The target was small ribosomal subunit protein uS9.

Target sequence: MAKDDRFIATGKRKRSVARVIILPGDGQISINDREIEEYFPRARHRTVVNSPLVATGYESNVNIKIRVHGGGISGQAGAVRHGIARALTEVDPELRPELKRRGFLTRDARAKERRKAGLKKARKRPQFSKR

Starting nanobody: QVQLVESGGGMVQPGGSLRLSCAASGFTFSFKNMSWVRRAPGKGPEWVSYIKQDGSEKIYADSVKGRFTISRDNAKNTLYLQMNSLKPEDTALYYCARNFGSSRTGFDYWGQGTQVTVSS

Predicted structure:
Amino acid sequence: MAKDDRFIATGKRKRSVARVIILPGDGQISINDREIEEYFPRARHRTVVNSPLVATGYESNVNIKIRVHGGGISGQAGAVRHGIARALTEVDPELRPELKRRGFLTRDARAKERRKAGLKKARKRPQFSKR
Amino acid sequence: QVQLVESGGGMVQPGGSLRLSCAASGFTFSFKNMSWVRRAPGKGPEWVSYIKQDGSEKIYADSVKGRFTISRDNAKNTLYLQMNSLKPEDTALYYCARNFGSSRTGFDYWGQGTQVTVSS
Repeated sequence: MAKDDRFIATGKRKRSVARVIILPGDGQISINDREIEEYFPRARHRTVVNSPLVATGYESNVNIKIRVHGGGISGQAGAVRHGIARALTEVDPELRPELKRRGFLTRDARAKERRKAGLKKARKRPQFSKR
Repeated sequence: QVQLVESGGGMVQPGGSLRLSCAASGFTFSFKNMSWVRRAPGKGPEWVSYIKQDGSEKIYADSVKGRFTISRDNAKNTLYLQMNSLKPEDTALYYCARNFGSSRTGFDYWGQGTQVTVSS
């Protein structure tokens, strides 16, 4: 039987698609039936995947099951991040402003980093490049 | 919107018992660690107890250990504090507080509180 407290979202980046299921838990992350360290052996990809959890304080309060396919490994890490962020907004709608400010709710977070240095005009949005 | 509503306070003699309840709404209660915090007259807030989101870990301030029991019912979105062997120094406004992440000392929301008065 399905659990009552599961939340599901899809994340995308380039050709990568991730389906993310978030459950209450102690911080276990499974990607295509593997642990995160096995699926993403490079630390920079694990940082990308964990960033929405760290930003919201949920890293030890959820278990996450992920199916990801397509694209390359960096694209998959981005798709996973996007999917986690979207699922977190379903878990707790109060997280949306912080996730949006960090750029985790868009498919291409690069836009937000470039704009931080160039925000001279009154209160440009956190995203700073277009797709 | 997050709401936390405490109830169950009242007036009781020393040695008595009370059970506080906190009704939670506006968020997925089963994902959040919770705490009780109290404020005695003329004093700052004092953390009382903490419970992990699944109830598997409970922590108490030394001043209440052995007398108070925190619990939660995730199906009813409710946090509880059973207070036994109450003392005059337990007199305070008791708040239900939502912890930020895994922090035991960081809180992002709390209710209006329920008054507990212990006196002869």

All structures and outcomes here were predicted by a model, and none was tested experimentally.

## Design 1: position 52

Swapping lysine 52 to arginine in the binder's CDR2 (numbered sequentially along the chain) gave a design that outperformed the start in silico. Lys52 had only grazed target Asp26. In a shifted pose, Arg52 hydrogen-bonded to the backbone of target Gly25 and Ser60. Its broad guanidinium group has several donors, which probably let it bridge two loops that lysine did not. This design became the baseline.

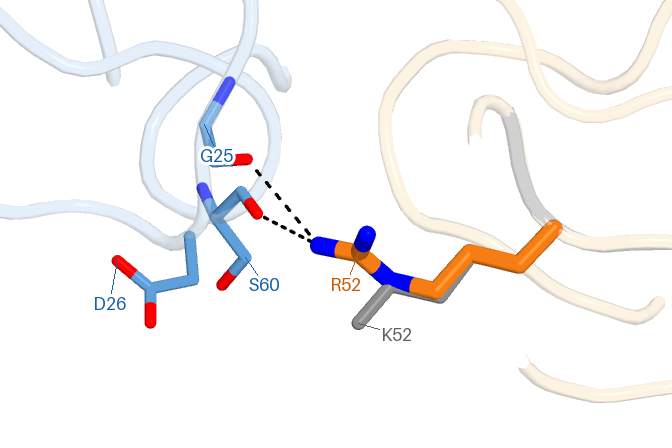
Lysine 52 (gray, old side chain) to arginine (orange, new), with target Gly25, Asp26 and Ser60 (blue) and the old binder laid onto the new pose. Throughout, dashed lines are the polar contacts of just the one model drawn; the text counts only contacts that most of the models share.

## Design 2: position 31

With phenylalanine 31 changed to tyrosine in CDR1, the design underperformed the baseline by a wide margin. Phe31 had nestled among target Asp5, Phe7, Ile22, Leu23, Pro24, Tyr58, Val62 and Val91, while its backbone hydrogen-bonded to target Asn61. The variant had no reliable pose, possibly because this largely nonpolar pocket could not accommodate an added hydroxyl.

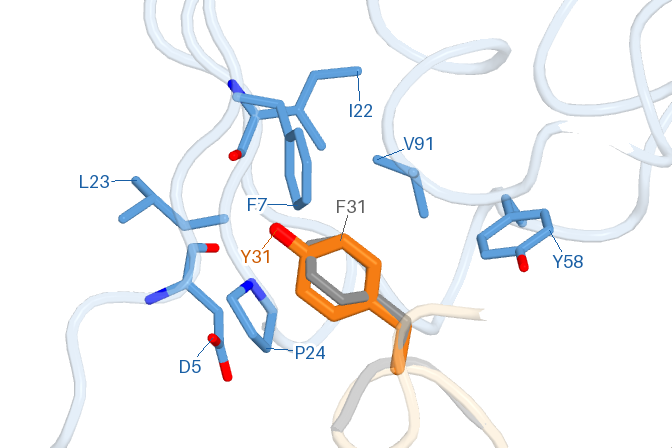
Phenylalanine 31 to tyrosine on the earlier pose, with target Asp5, Phe7, Ile22, Leu23, Pro24, Tyr58 and Val91.

## Design 3: position 31

The swap of phenylalanine 31 to leucine also greatly underperformed, leaving the binder's placement uncertain. Leucine is hydrophobic but smaller and branched, so the pocket seemed to need a particular shape as well as a greasy side chain.

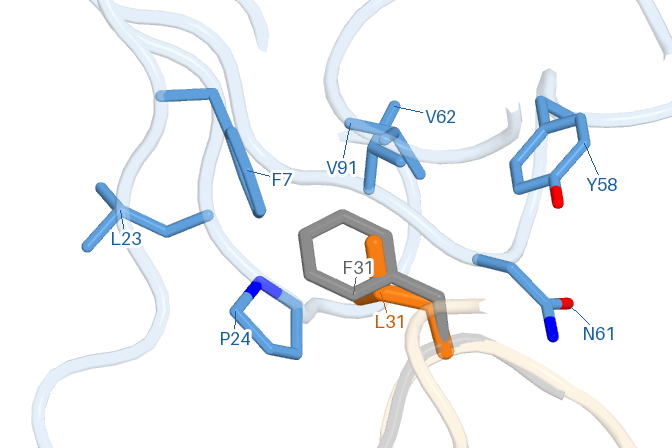
Phenylalanine 31 to leucine on the earlier pose, with target Phe7, Leu23, Pro24, Tyr58, Asn61, Val62 and Val91.

## Design 4: position 108

Changing aspartate 108 to isoleucine in CDR3 made the design underperform heavily in silico. Asp108 had made no consistent contact with the target, yet the variant could not be placed with confidence. The contacts did not explain the loss.

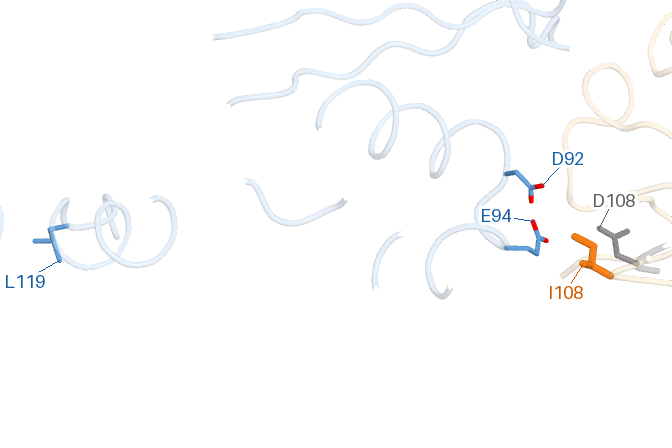
Aspartate 108 to isoleucine, with target Asp92, Glu94 and Leu119.

## Design 5: position 52

A design carrying arginine 52 to leucine underperformed the baseline. The hydrogen bonds to target Gly25 and Ser60 disappeared, Leu52 found no lasting partner, and the binder adopted a different pose. Leucine's side chain cannot donate hydrogen bonds, which supported the idea that this site favored a long, polar donor. Arg52 was kept.

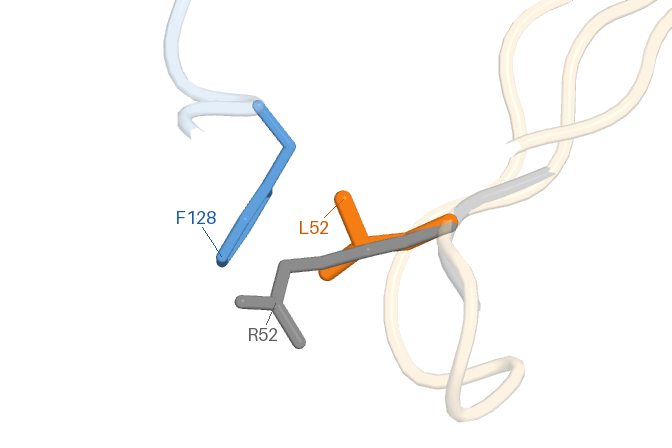
Arginine 52 to leucine, with target Phe128 and the old binder laid onto the new pose.

## Design 6: position 108

Swapping aspartate 108 to valine underperformed by a large margin and gave no dependable pose. Like isoleucine, valine is nonpolar and branches near the backbone. With no regular target contact to lose, the swap may have disturbed CDR3 itself.

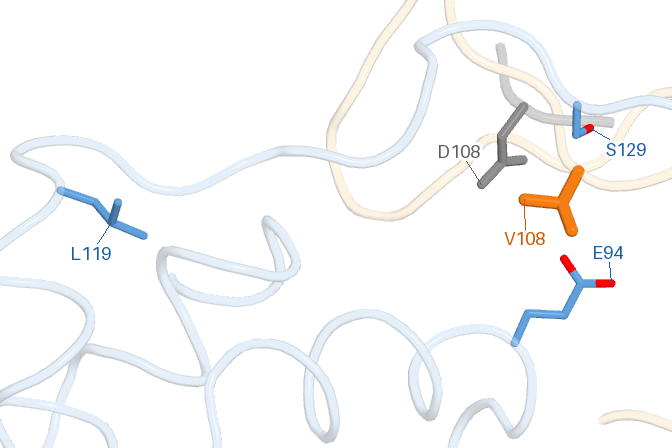
Aspartate 108 to valine, with target Glu94, Leu119 and Ser129.

## Design 7: position 31

The change of phenylalanine 31 to methionine strongly underperformed in silico, and the complex was poorly defined. Methionine can adapt to many hydrophobic pockets, but its flexible chain apparently could not replace a flat, rigid ring against target Phe7, Pro24 and their neighbors.

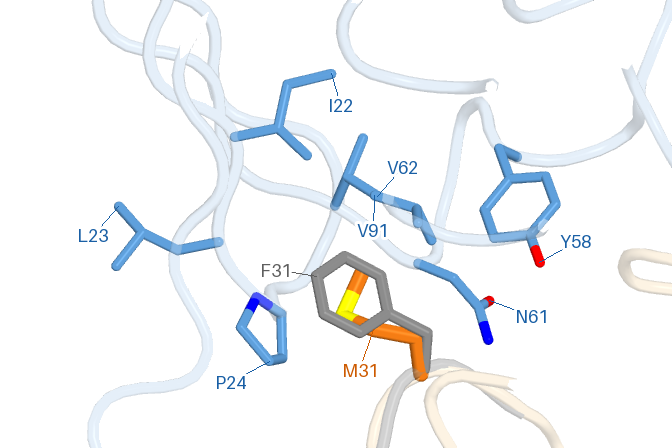
Phenylalanine 31 to methionine on the earlier pose, with target Ile22, Leu23, Pro24, Tyr58, Asn61, Val62 and Val91.

## Design 8: position 108

After a swap of aspartate 108 to tyrosine, the design underperformed severely. No trustworthy pose emerged to show whether the larger side chain could reach the target. An aromatic ring was evidently no substitute for the small carboxylate either.

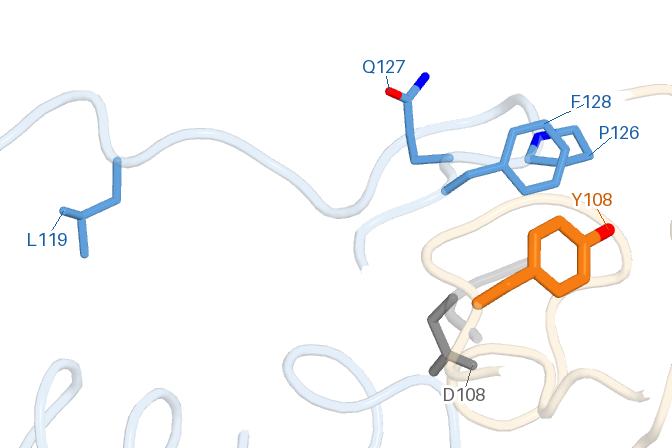
Aspartate 108 to tyrosine, with target Leu119, Pro126, Gln127 and Phe128.

## Design 9: positions 98 and 101

Two CDR3 swaps, arginine 98 to tyrosine and glycine 101 to alanine, together greatly underperformed the baseline. Arg98 had formed a salt bridge with target Asp92, and Gly101 had brushed target Gly57 and Asn61. The new pose was uncertain. Losing the charge pair or crowding the loop with a methyl group could each have hurt, but the effects were not separated.

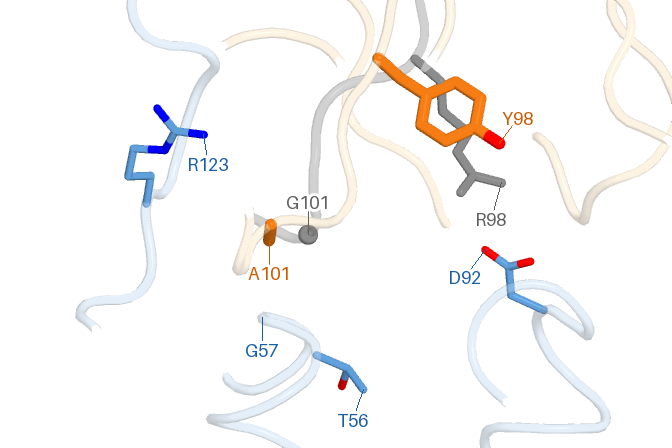
Arginine 98 to tyrosine and glycine 101 to alanine, with target Thr56, Gly57, Asp92 and Arg123.

## Design 10: position 108

Changing aspartate 108 to asparagine led to marked underperformance in silico, again without a credible pose. Asparagine keeps roughly the size and shape of aspartate but lacks its charge. Every replacement so far had removed that charge, suggesting that the carboxylate helped organize the binder's own loop.

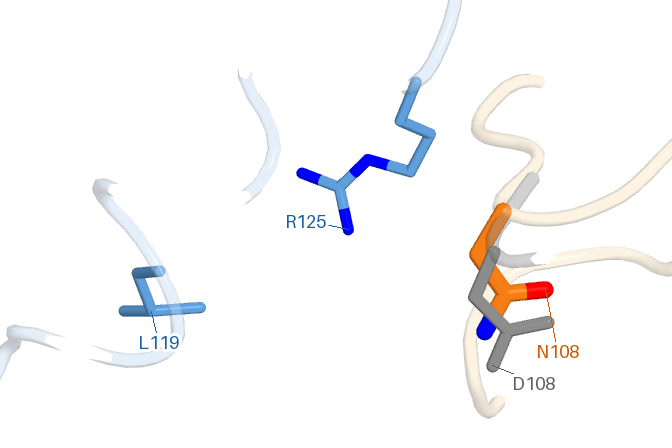
Aspartate 108 to asparagine, with target Leu119 and Arg125.

## Design 11: positions 31 and 108

This design combined phenylalanine 31 to proline with aspartate 108 to threonine, and it underperformed by a wide margin. Its placement was unresolved. Proline removed the pocket-filling aromatic ring and restricted the CDR1 backbone, while threonine removed a CDR3 carboxylate. Either might have been enough to explain the drop.

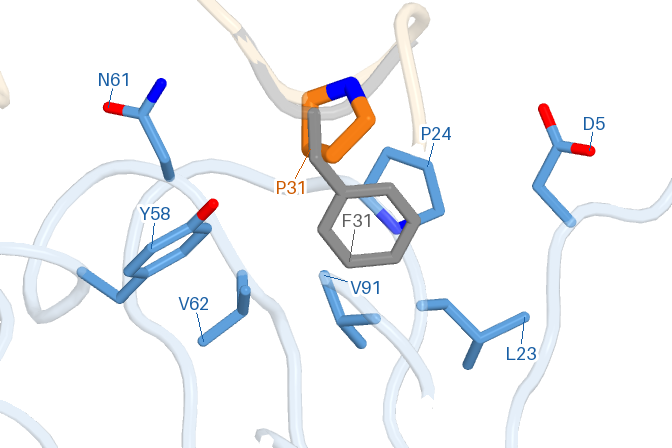
Phenylalanine 31 to proline on the earlier pose, with target Asp5, Leu23, Pro24, Tyr58, Asn61, Val62 and Val91.

## Design 12: positions 28 and 100

Pairing threonine 28 to serine in CDR1 with phenylalanine 100 to arginine in CDR3 outperformed the baseline in silico. Thr28 had rested against target Asp5 and Phe7 and hydrogen-bonded to the backbone of target Val91, whereas the smaller Ser28 kept only the Phe7 contact. Phe100 had leaned on target Thr56, but Arg100 had no consistent partner.

The pose shifted, separating binder Val2 from target Glu94 and binder Lys32 from target Tyr58, and breaking the Phe31 backbone bond to target Asn61. These losses did not account for the gain, and neither swap could be credited alone. Both entered the baseline alongside Arg52.

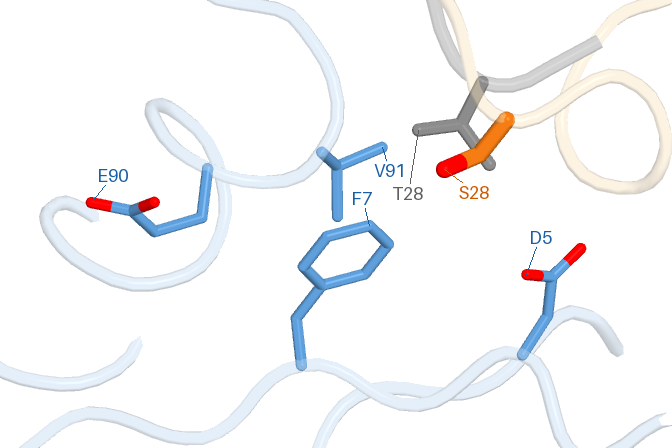
Threonine 28 to serine, with target Asp5, Phe7, Glu90 and Val91.

## Design 13: position 53

With glutamine 53 swapped to leucine in CDR2, the design outperformed the updated baseline. Gln53 had hydrogen-bonded to the backbone of target Gly25 and Asn61 and to the Asn61 side chain. Leu53 instead lay against target Pro24 and Asn61. Covering the nonpolar proline ring may have been worth more than polar bonds that compete with water.

Binder Ser28 gained a hydrogen bond to the target Val91 backbone, and the backbones of binder Phe31 and Gly101 bonded to target Asn61. A close approach of like charges, binder Asp108 and target Asp92, also disappeared. Leu53 was carried forward.

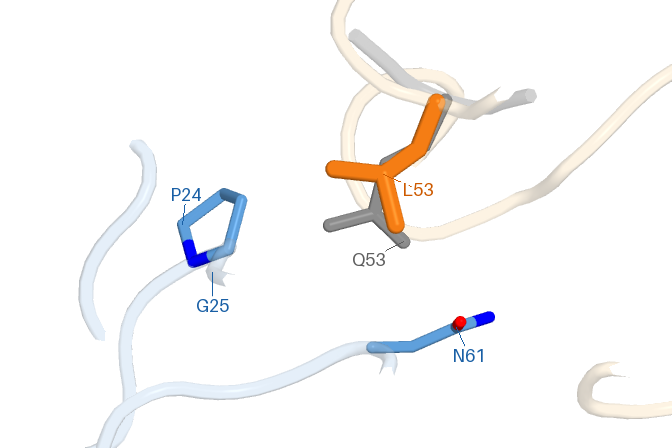
Glutamine 53 to leucine, with target Pro24, Gly25 and Asn61.

## Design 14: position 33

The CDR1 swap of asparagine 33 to threonine heavily underperformed in silico. Both residues only skimmed target Asn61, so the contacts offered no explanation. Threonine's branching may have altered the loop that presented Phe31. Asn33 stayed.

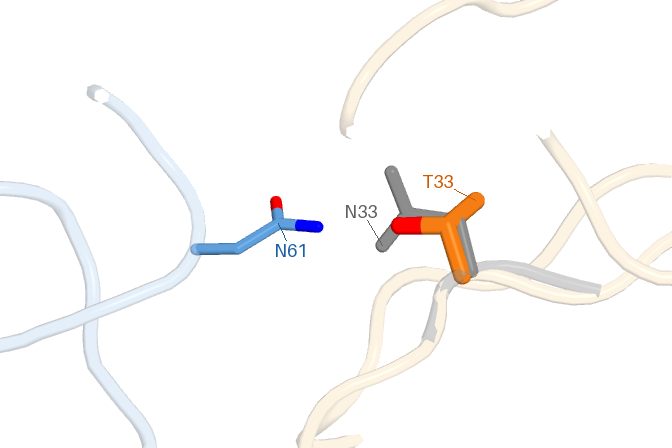
Asparagine 33 to threonine, with target Asn61.

## Design 15: positions 31 and 52

Made together, phenylalanine 31 to leucine and arginine 52 to glutamine greatly underperformed the baseline, with no convincing pose. Leucine removed the ring from the hydrophobic pocket, a swap already costly alone in design 3. The shorter, neutral glutamine may also have failed to span target Gly25 and Ser60, but its share was unknown.

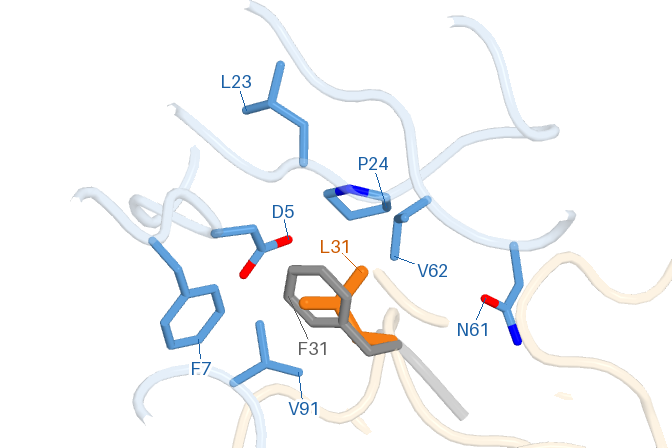
Phenylalanine 31 to leucine, with target Asp5, Phe7, Leu23, Pro24, Asn61, Val62 and Val91.

## Overall picture

Design 13 was the best overall and far outperformed the start in silico, with a confidently predicted interface. It carried threonine 28 to serine, lysine 52 to arginine, glutamine 53 to leucine and phenylalanine 100 to arginine.

Final nanobody: QVQLVESGGGMVQPGGSLRLSCAASGFSFSFKNMSWVRRAPGKGPEWVSYIRLDGSEKIYADSVKGRFTISRDNAKNTLYLQMNSLKPEDTALYYCARNRGSSRTGFDYWGQGTQVTVSS

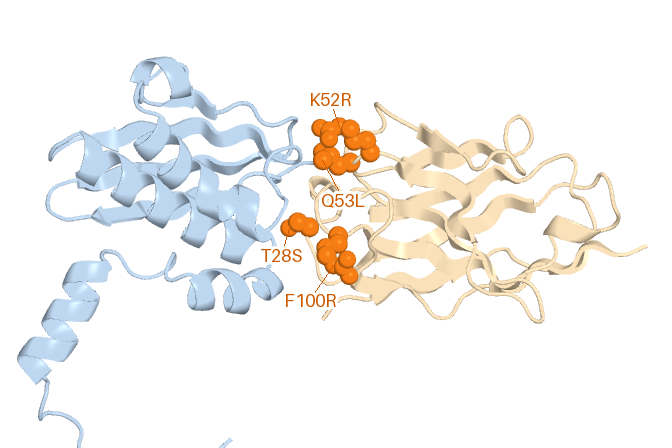
The final complex, with the target pale blue, the binder pale orange and side chains that differ from the start as orange spheres.

The predictions favored a binder with phenylalanine at 31, seated in the target pocket around Phe7, Ile22, Leu23, Pro24, Val62 and Val91. Beside it they preferred a long hydrogen-bond donor, Arg52, for the target backbone at Gly25 and Ser60, and a nonpolar Leu53 against target Pro24 and Asn61.

Polar contacts completed the modelled interface. Binder Ser28, Ser30, Lys32 and Tyr109 hydrogen-bonded to target Val91, Asp5, Tyr58 and Glu94, respectively, and binder Arg98 paired with target Asp92. The backbones of binder Gly101 and Ser102 bonded to target Asn61 and Gly57.

The predictions argued against a hydroxyl-bearing ring or a nonaromatic side chain at binder position 31, leucine at 52, and tyrosine at 98 combined with alanine at 101. They also favored keeping Asp108 and Asn33, where every swap tried was costly despite little direct contact with the target.